Student: The target is a RelE/ParE family toxin from a Bacteroidota type II toxin-antitoxin system: MKRYTVVVSQTAERELSKLPARTVERIINVLKSLEQNPRPVSCRKLKGYKNLWRFRIGDYRVIYSIDDIILLVDVREAGHRKDIYNKL

The starting nanobody, numbered sequentially along its chain, is: QVQLVESGGGLVQPGGSLRLSCAASGFTYRILAMGWYRQAPGKQRELVARFYSDGDTEYADSVKGRFTISGDNAKNTVYLQMNSLKPEDTAVYYCNAWTKLGPDINIYVSYWGQGTQVTVSS

Predicted structure:
């Protein structure tokens, strides 16, 4: 059974610290589940980017990448969906 | 606040050696792993080597047999011994560390150093 290491970038960690507490709790629960399944049906691959995926919680989204060789989920960004697209 | 301090970069001739060091400080929760990435001009940052707190290691194929990563968990320090250096090893080398996000959570935060230049040229 493959287990992925879920790692949050400094940028994403700072962004999470600014979000409402209930939203952060929901995001953390999804991140925990990525350890076992990095490609759940609720997540979508971003077009035009290699190995970038996203999931949404309300008006917020989380962008992450997957490396199947070293079993790594790398959380790149988290924030209000209008703000994230401007940073990619 | 977590800080990573890198040292040991420089200019070296092909076939030469360098030893990089990186010390972590200011972390609240356990460090799972420390490692080295590199980025050459016009290229994406790539993993070079990683040292896990349990002693496991990972290497990029391009450096296997030439580079050795080691760590001192008591000092939260990782070392990269780079032997048989080639011009294609020229890059900025970045230290990376993964620390736990919280005491009961198996999610980690990734921290980066400022980078140290390694130049292999005659």
């Amino acid at each position: 059974m493959k287990r992925y290491t879920v790692v949050v970038s400094q940028t994403a960690e700072r962004e999470l610290s600014k979000l409402p507490a209930r939203t952060v709790e929901r995001i953390i629960n999804v991140l925990k589940s990525l350890e076992q399944n990095p490609r759940p049906v609720s997540c979508r691959k971003l077009k035009g980017y290699k190995n970038l995926w996203r999931f949404r919680i309300g008006d917020y989204r989380v962008i992450y990448s997957i490396d199947d060789i070293i079993l790594l989920v790398d959380v790149r960004e988290a924030g209000h969906r209008k703000d994230i697209y401007n940073k990619l | 606040q977590v800080q990573l301090v890198e040292s040991g970069g420089g200019l070296v001739q092909p076939g030469g050696s360098l030893r990089l060091s990186c010390a972590a400080s200011g972390f609240t929760y356990r460090i799972l792993a420390m490692g080295w990435y590199r980025q050459a001009p016009g290229k994406q940052r790539e993993l070079v080597a990683r040292f896990y707190s349990d002693g496991d290691t990972e290497y990029a194929d391009s450096v296997k047999g030439r580079f050795t990563i080691s760590g001192d968990n008591a000092k939260n320090t990782v070392y990269l011994q780079m032997n048989s250096l080639k011009p294609e090893d020229t890059a900025v080398y970045y230290c990376n560390a993964w620390t736990k996000l919280g005491p009961d959570i198996n999610i980690y935060v990734s921290y980066w150093g400022q980078g140290t230049q390694v130049t292999v040229s005659s």

How does it sit?

Tutor: Its CDR3 runs alongside a target strand, with Tyr108 and Ser110 making backbone hydrogen bonds to the target's Val6, Val8 and Gln10. The binder's Trp98 rests on target Thr5, Val7 and Leu72, and its Ile107 on target Val6, Ile28 and Leu31. All structures and outcomes here are computed, not measured. Each mutant changes the nanobody and is compared with the best design so far, the reference.

Student: How does Val109Trp, in CDR3, fare?

Tutor: It is predicted to fare worse. Valine lies against the target's Glu13, whereas the mutant has no reliable pose. The large ring may be hard to accommodate.

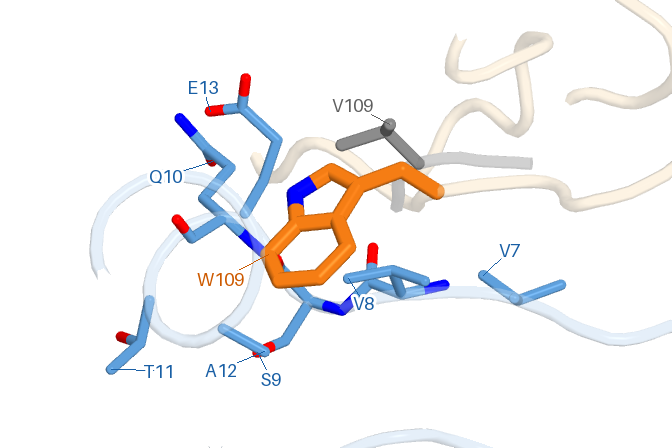
Val109Trp laid onto the earlier pose near target Gln10 and Glu13, with the old side chain gray, the new orange and target residues blue. Each close-up shows one of several predicted models, with close polar atoms joined by dashes; a bond that most other predictions lack is treated as absent in the text.

Student: Does Gly102Arg, also in CDR3, hold on more tightly?

Tutor: Yes, far more tightly in the prediction. Glycine makes no lasting contact, while the long, positive arginine forms a salt bridge with Glu25 on a target helix. This becomes the reference.

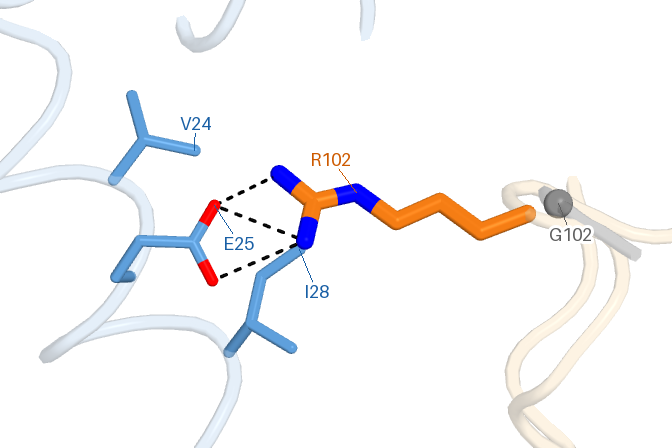
Gly102Arg near target Glu25 and Ile28.

Student: Suppose I claim that Asn106Thr, further along the loop, binds better.

Tutor: I disagree; predicted binding is worse. Asparagine only brushes target Val6 and Glu35, and threonine hydrogen-bonds to Glu35, so the contacts don't explain the loss.

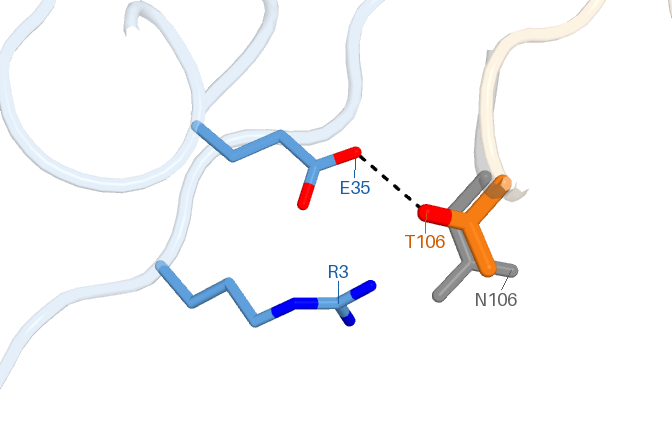
Asn106Thr near target Arg3 and Glu35.

Student: Would Ile105Leu, next door, destabilise the complex?

Tutor: Yes, that is the prediction. Isoleucine grazes target Ile28 and Lys32, and leucine settles against Lys32. Closer contact alone is apparently not enough.

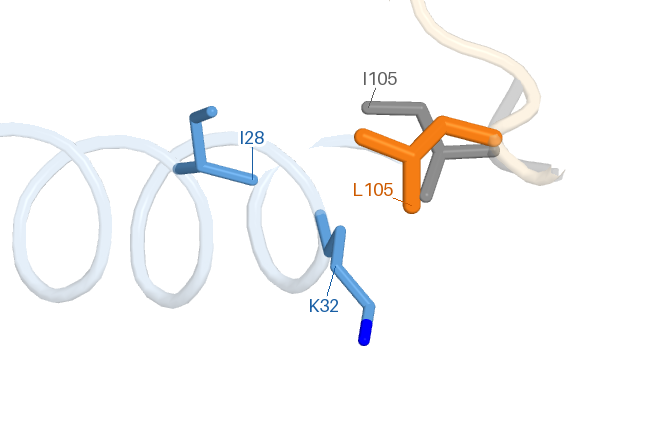
Ile105Leu near target Ile28 and Lys32.

Student: Should I prioritize Ser110His in CDR3?

Tutor: No, predicted binding falls. Histidine keeps serine's backbone bond to target Val8, and adds packing on Val7 and a hydrogen bond to Asp74. Fitting a ring beside the paired strands may cost more than these contacts return.

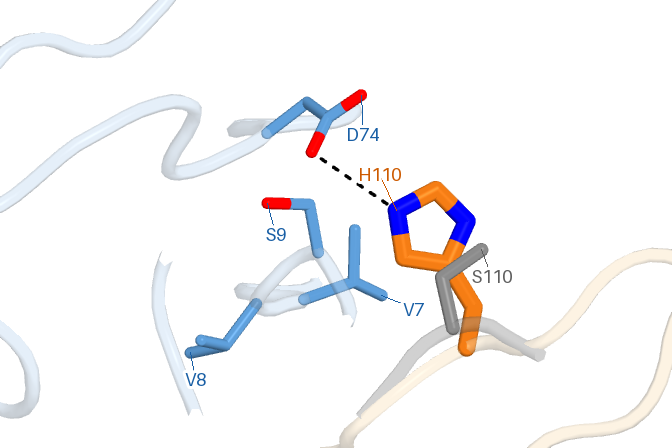
Ser110His near target Val7, Val8 and Asp74.

Student: Does Glu58Leu/Arg102Lys/Val109Ala stick better?

Tutor: No, it is predicted to stick far worse, with no dependable pose. Glu58, in CDR2, has no steady contact to lose, but the other swaps shorten the side chains meeting target Glu25 and Glu13. Their effects can't be separated.

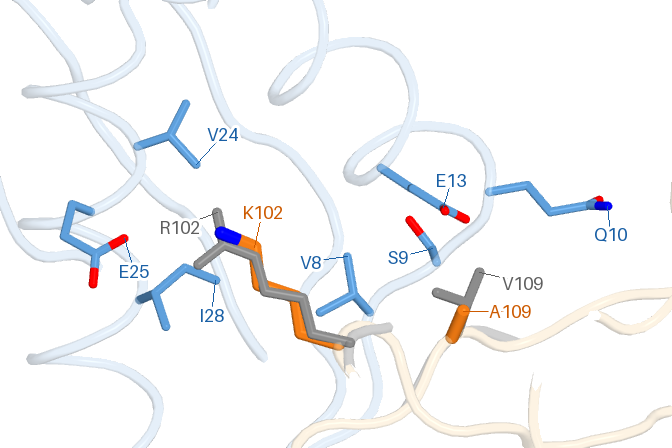
Val109Ala and Arg102Lys near target Glu13 and Glu25.

Student: How does Tyr108Phe compare with the reference?

Tutor: It fares worse in the model. Both rings lie on target Thr5, and the backbone bonds to Val6 and Val8 persist. The hydroxyl seems useful, though the contacts don't show why.

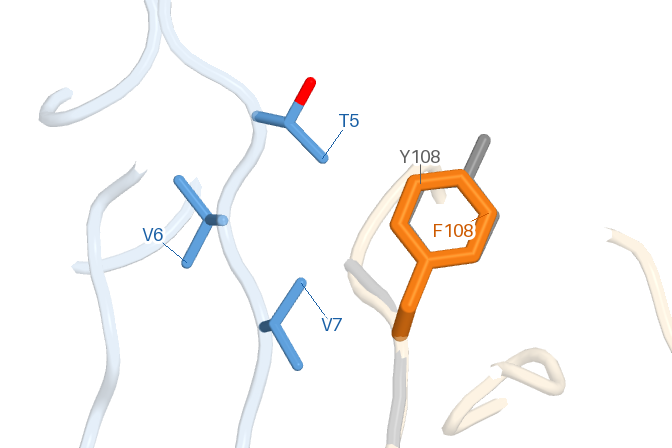
Tyr108Phe near target Thr5, Val6 and Val7.

Student: Does Arg102His tighten the grip?

Tutor: Seemingly not; the predicted grip loosens. The salt bridge to target Glu25 disappears, although the binder's Tyr108 gains contact with target Val7. Histidine, shorter and mostly uncharged, is probably a poor partner for that glutamate.

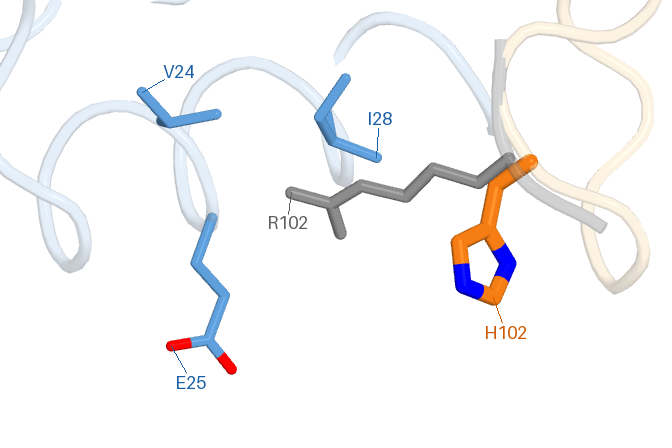
Arg102His near target Glu25 and Ile28.

Student: Would you agree that Tyr108Trp/Ser110Arg/Tyr111Val is a better binder?

Tutor: No, it is predicted to be far worse. The original CDR3 residues pair with the target strand and rest on its Thr5 and Gln10; the mutant can't be placed with confidence. Crowding along the strand is plausible, but no single swap can be blamed.

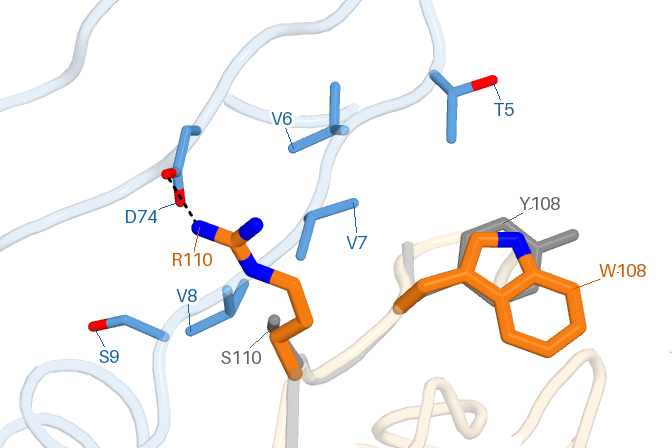
Tyr108Trp and Ser110Arg along target Thr5 to Ser9 and near Asp74.

Student: Would you expect Leu32Tyr, in CDR1, to destabilise the complex?

Tutor: No, the complex is predicted to be stabilised, making this the reference. Neither residue touches the target consistently, so contacts offer no explanation. Tyrosine might support the binding loop indirectly.

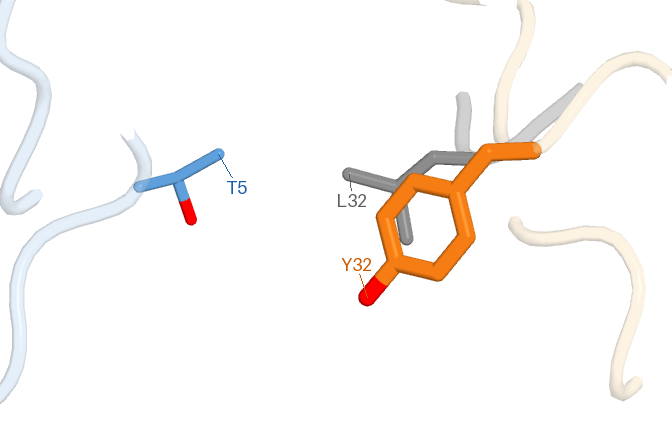
Leu32Tyr with target Thr5.

Student: Is Ile105Trp/Val109Lys/Ser110Tyr worth prioritizing?

Tutor: No, predicted binding drops. Tryptophan packs on target Ile28 and Lys32, lysine adds a salt bridge to Glu13, and tyrosine spreads over Val7 to Ser9 and bonds to Asp74. The binder's Leu101 and Asn106 gain contacts too. But its Arg102 loses target Glu25 and its Ile107 loses target Leu31, suggesting that the added bulk displaces more valuable interactions.

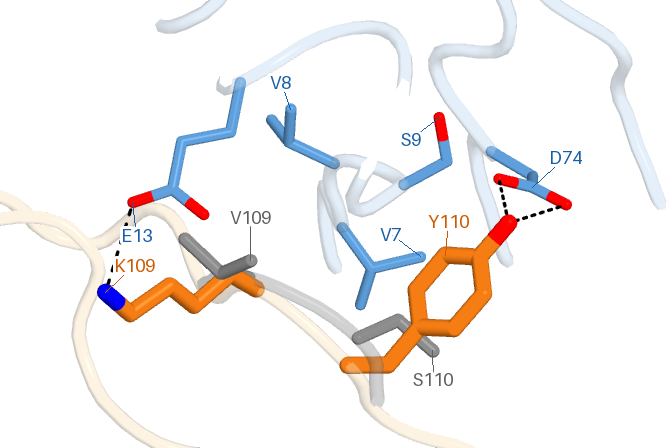
Ser110Tyr and Val109Lys near target Val7, Glu13 and Asp74.

Student: Does Glu58Tyr/Ile105Leu/Asn106Thr improve binding?

Tutor: Yes, the prediction says so, and all three swaps enter the reference. Tyr58 packs on the target's hydrophobic Ile70, where glutamate makes no steady contact. Leu105 now rests on target Ile28, and Thr106 bonds to target Glu35. Those two swaps each lose alone on an earlier reference, so Tyr58 is a tempting explanation, but it is never tested alone.

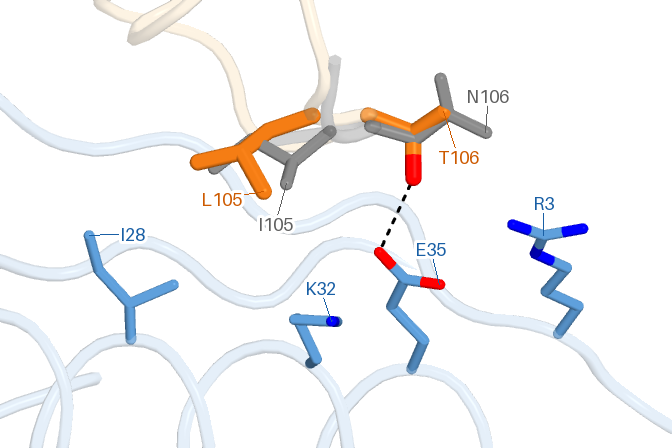
Asn106Thr and Ile105Leu near target Ile28, Lys32 and Glu35.

Student: How does Trp98Leu/Thr106Ser/Val109Ile fare?

Tutor: Far worse, as modelled. Leucine keeps only target Val7 from tryptophan's patch of Thr5, Val7 and Leu72. Serine loses the bond to target Glu35, and isoleucine keeps target Glu13 but leaves Gln10. The binder's Leu105 gains target Lys32, yet the combined CDR3 losses probably outweigh that.

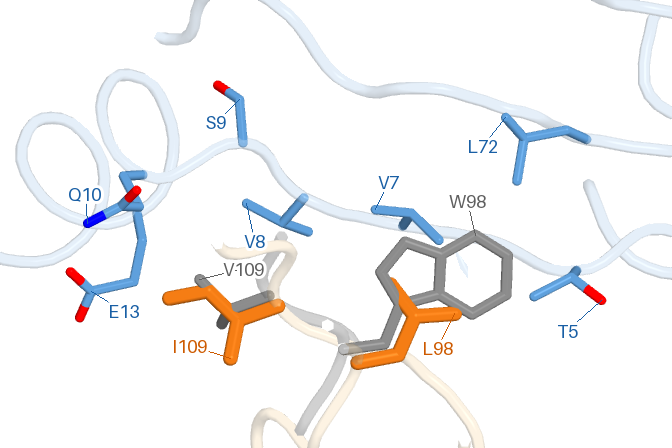
Val109Ile and Trp98Leu near target Thr5, Val7, Gln10, Glu13 and Leu72.

Student: Does Leu101Val, in CDR3, hold on more tightly?

Tutor: Seemingly not; the predicted grip is far looser. Leucine skims target Glu13 and Ile28, and valine only Glu13. That seems too little to explain the drop; valine's branching near the backbone may disturb the loop.

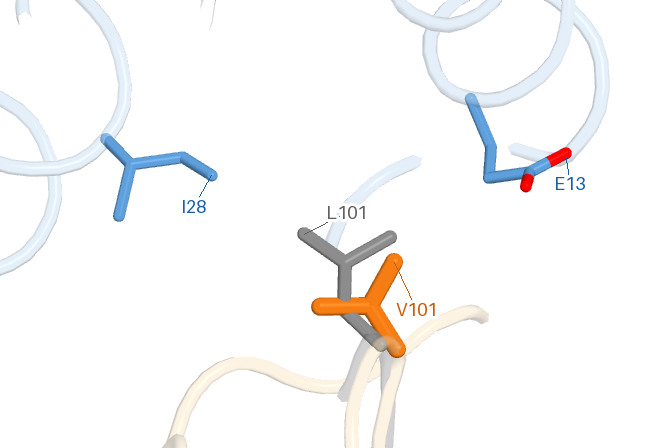
Leu101Val near target Glu13 and Ile28.

Student: My claim is that Tyr111Ser, at the end of CDR3, binds better.

Tutor: I disagree; computed binding is worse. Serine still touches target Gln10 and even hydrogen-bonds to it, but tyrosine's broad ring probably covers it better.

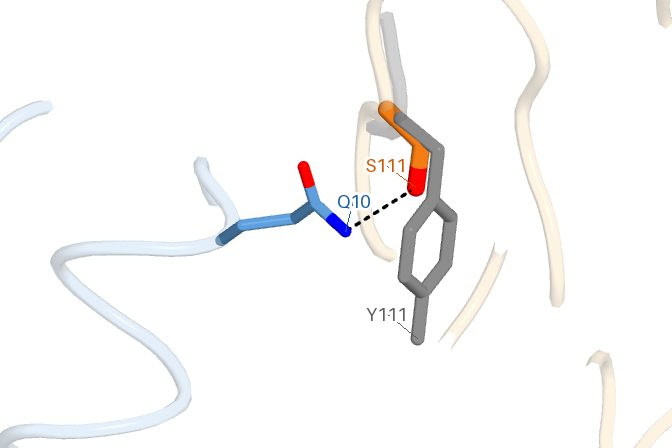
Tyr111Ser beside target Gln10.

Student: Would reverting with Arg102Gly destabilise the complex?

Tutor: Yes, the predicted loss is large. The bridge to target Glu25 goes, and new packing of the binder's Ile107 on target Ile28 doesn't compensate. The charge pair appears to matter in this background too.

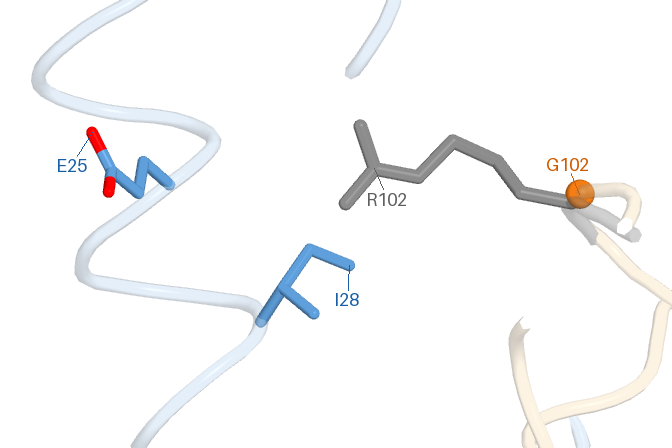
Arg102Gly near target Glu25 and Ile28.

Student: Should I put Tyr58Lys/Leu101Arg/Tyr108Ser high on my list?

Tutor: No, predicted binding falls steeply, and no trustworthy pose emerges. The swaps remove the rings lying on target Ile70 and Thr5 and put a charge where leucine skims target Ile28. Any of them could contribute.

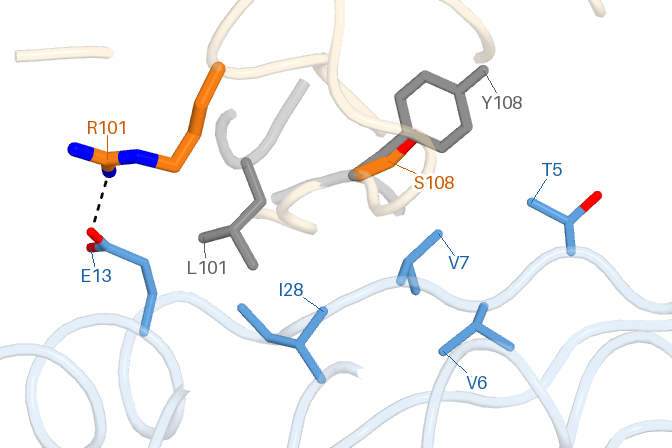
Tyr108Ser and Leu101Arg near target Thr5, Glu13 and Ile28.

Student: Does Tyr111Phe make the binder stick better?

Tutor: No, predicted binding stays about the same, and the reference keeps tyrosine. Both rings rest on target Gln10. Alongside the serine result, this suggests that the ring matters and its hydroxyl is dispensable.

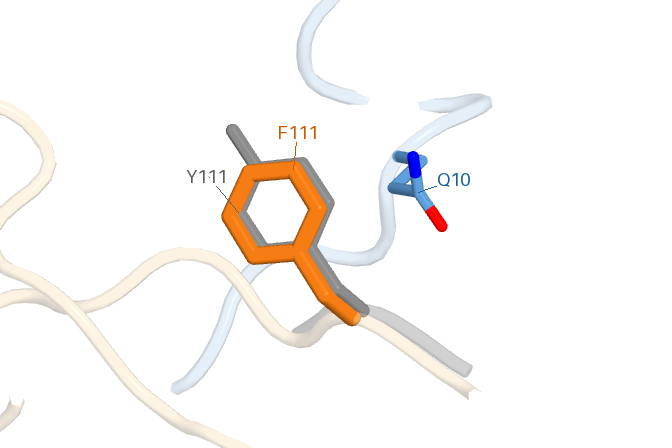
Tyr111Phe beside target Gln10.

Student: Which design comes out best overall?

Tutor: Leu32Tyr/Glu58Tyr/Gly102Arg/Ile105Leu/Asn106Thr, predicted to bind far better than the start, with a confidently modelled interface. Its sequence is: QVQLVESGGGLVQPGGSLRLSCAASGFTYRIYAMGWYRQAPGKQRELVARFYSDGDTYYADSVKGRFTISGDNAKNTVYLQMNSLKPEDTAVYYCNAWTKLRPDLTIYVSYWGQGTQVTVSS

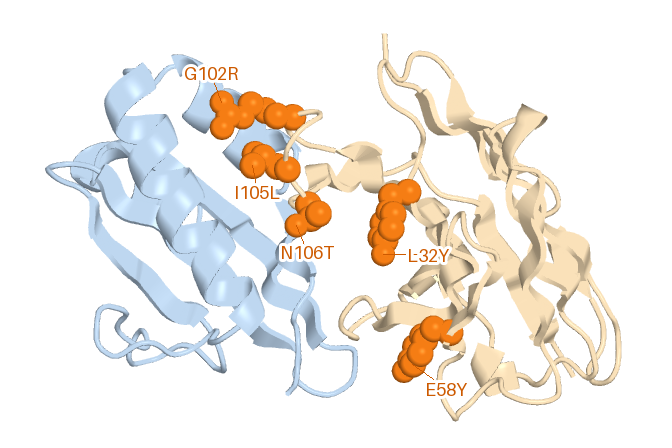
The whole final complex, with the target pale blue, the binder pale orange and side chains that differ from the start as orange spheres.

Student: So what does this target want from a binder?

Tutor: The predictions favor a CDR3 that pairs its backbone with target Val6 and Val8 and offers arginine at 102 to target Glu25, the clearest single gain. Along the strand, they favor tyrosine at binder position 108, compact valine at 109, small serine at 110 and an aromatic ring at 111. Leucine is preferred to valine at 101, and tyrosine to leucine at 32, for unclear reasons.

The best model also has hydrophobic packing from Trp98 on target Thr5, Val7 and Leu72, from Ile107 on target Val6 and Leu31, and from Leu105 on target Ile28. Its Tyr58 and framework Leu47 meet target Ile70, and its Thr106 bonds to target Glu35, though none of these is shown to help on its own.

The predictions argue against bulky residues at 109 or 110, trading the ring at 111 for serine, and giving up the Glu25 salt bridge for extra contacts elsewhere.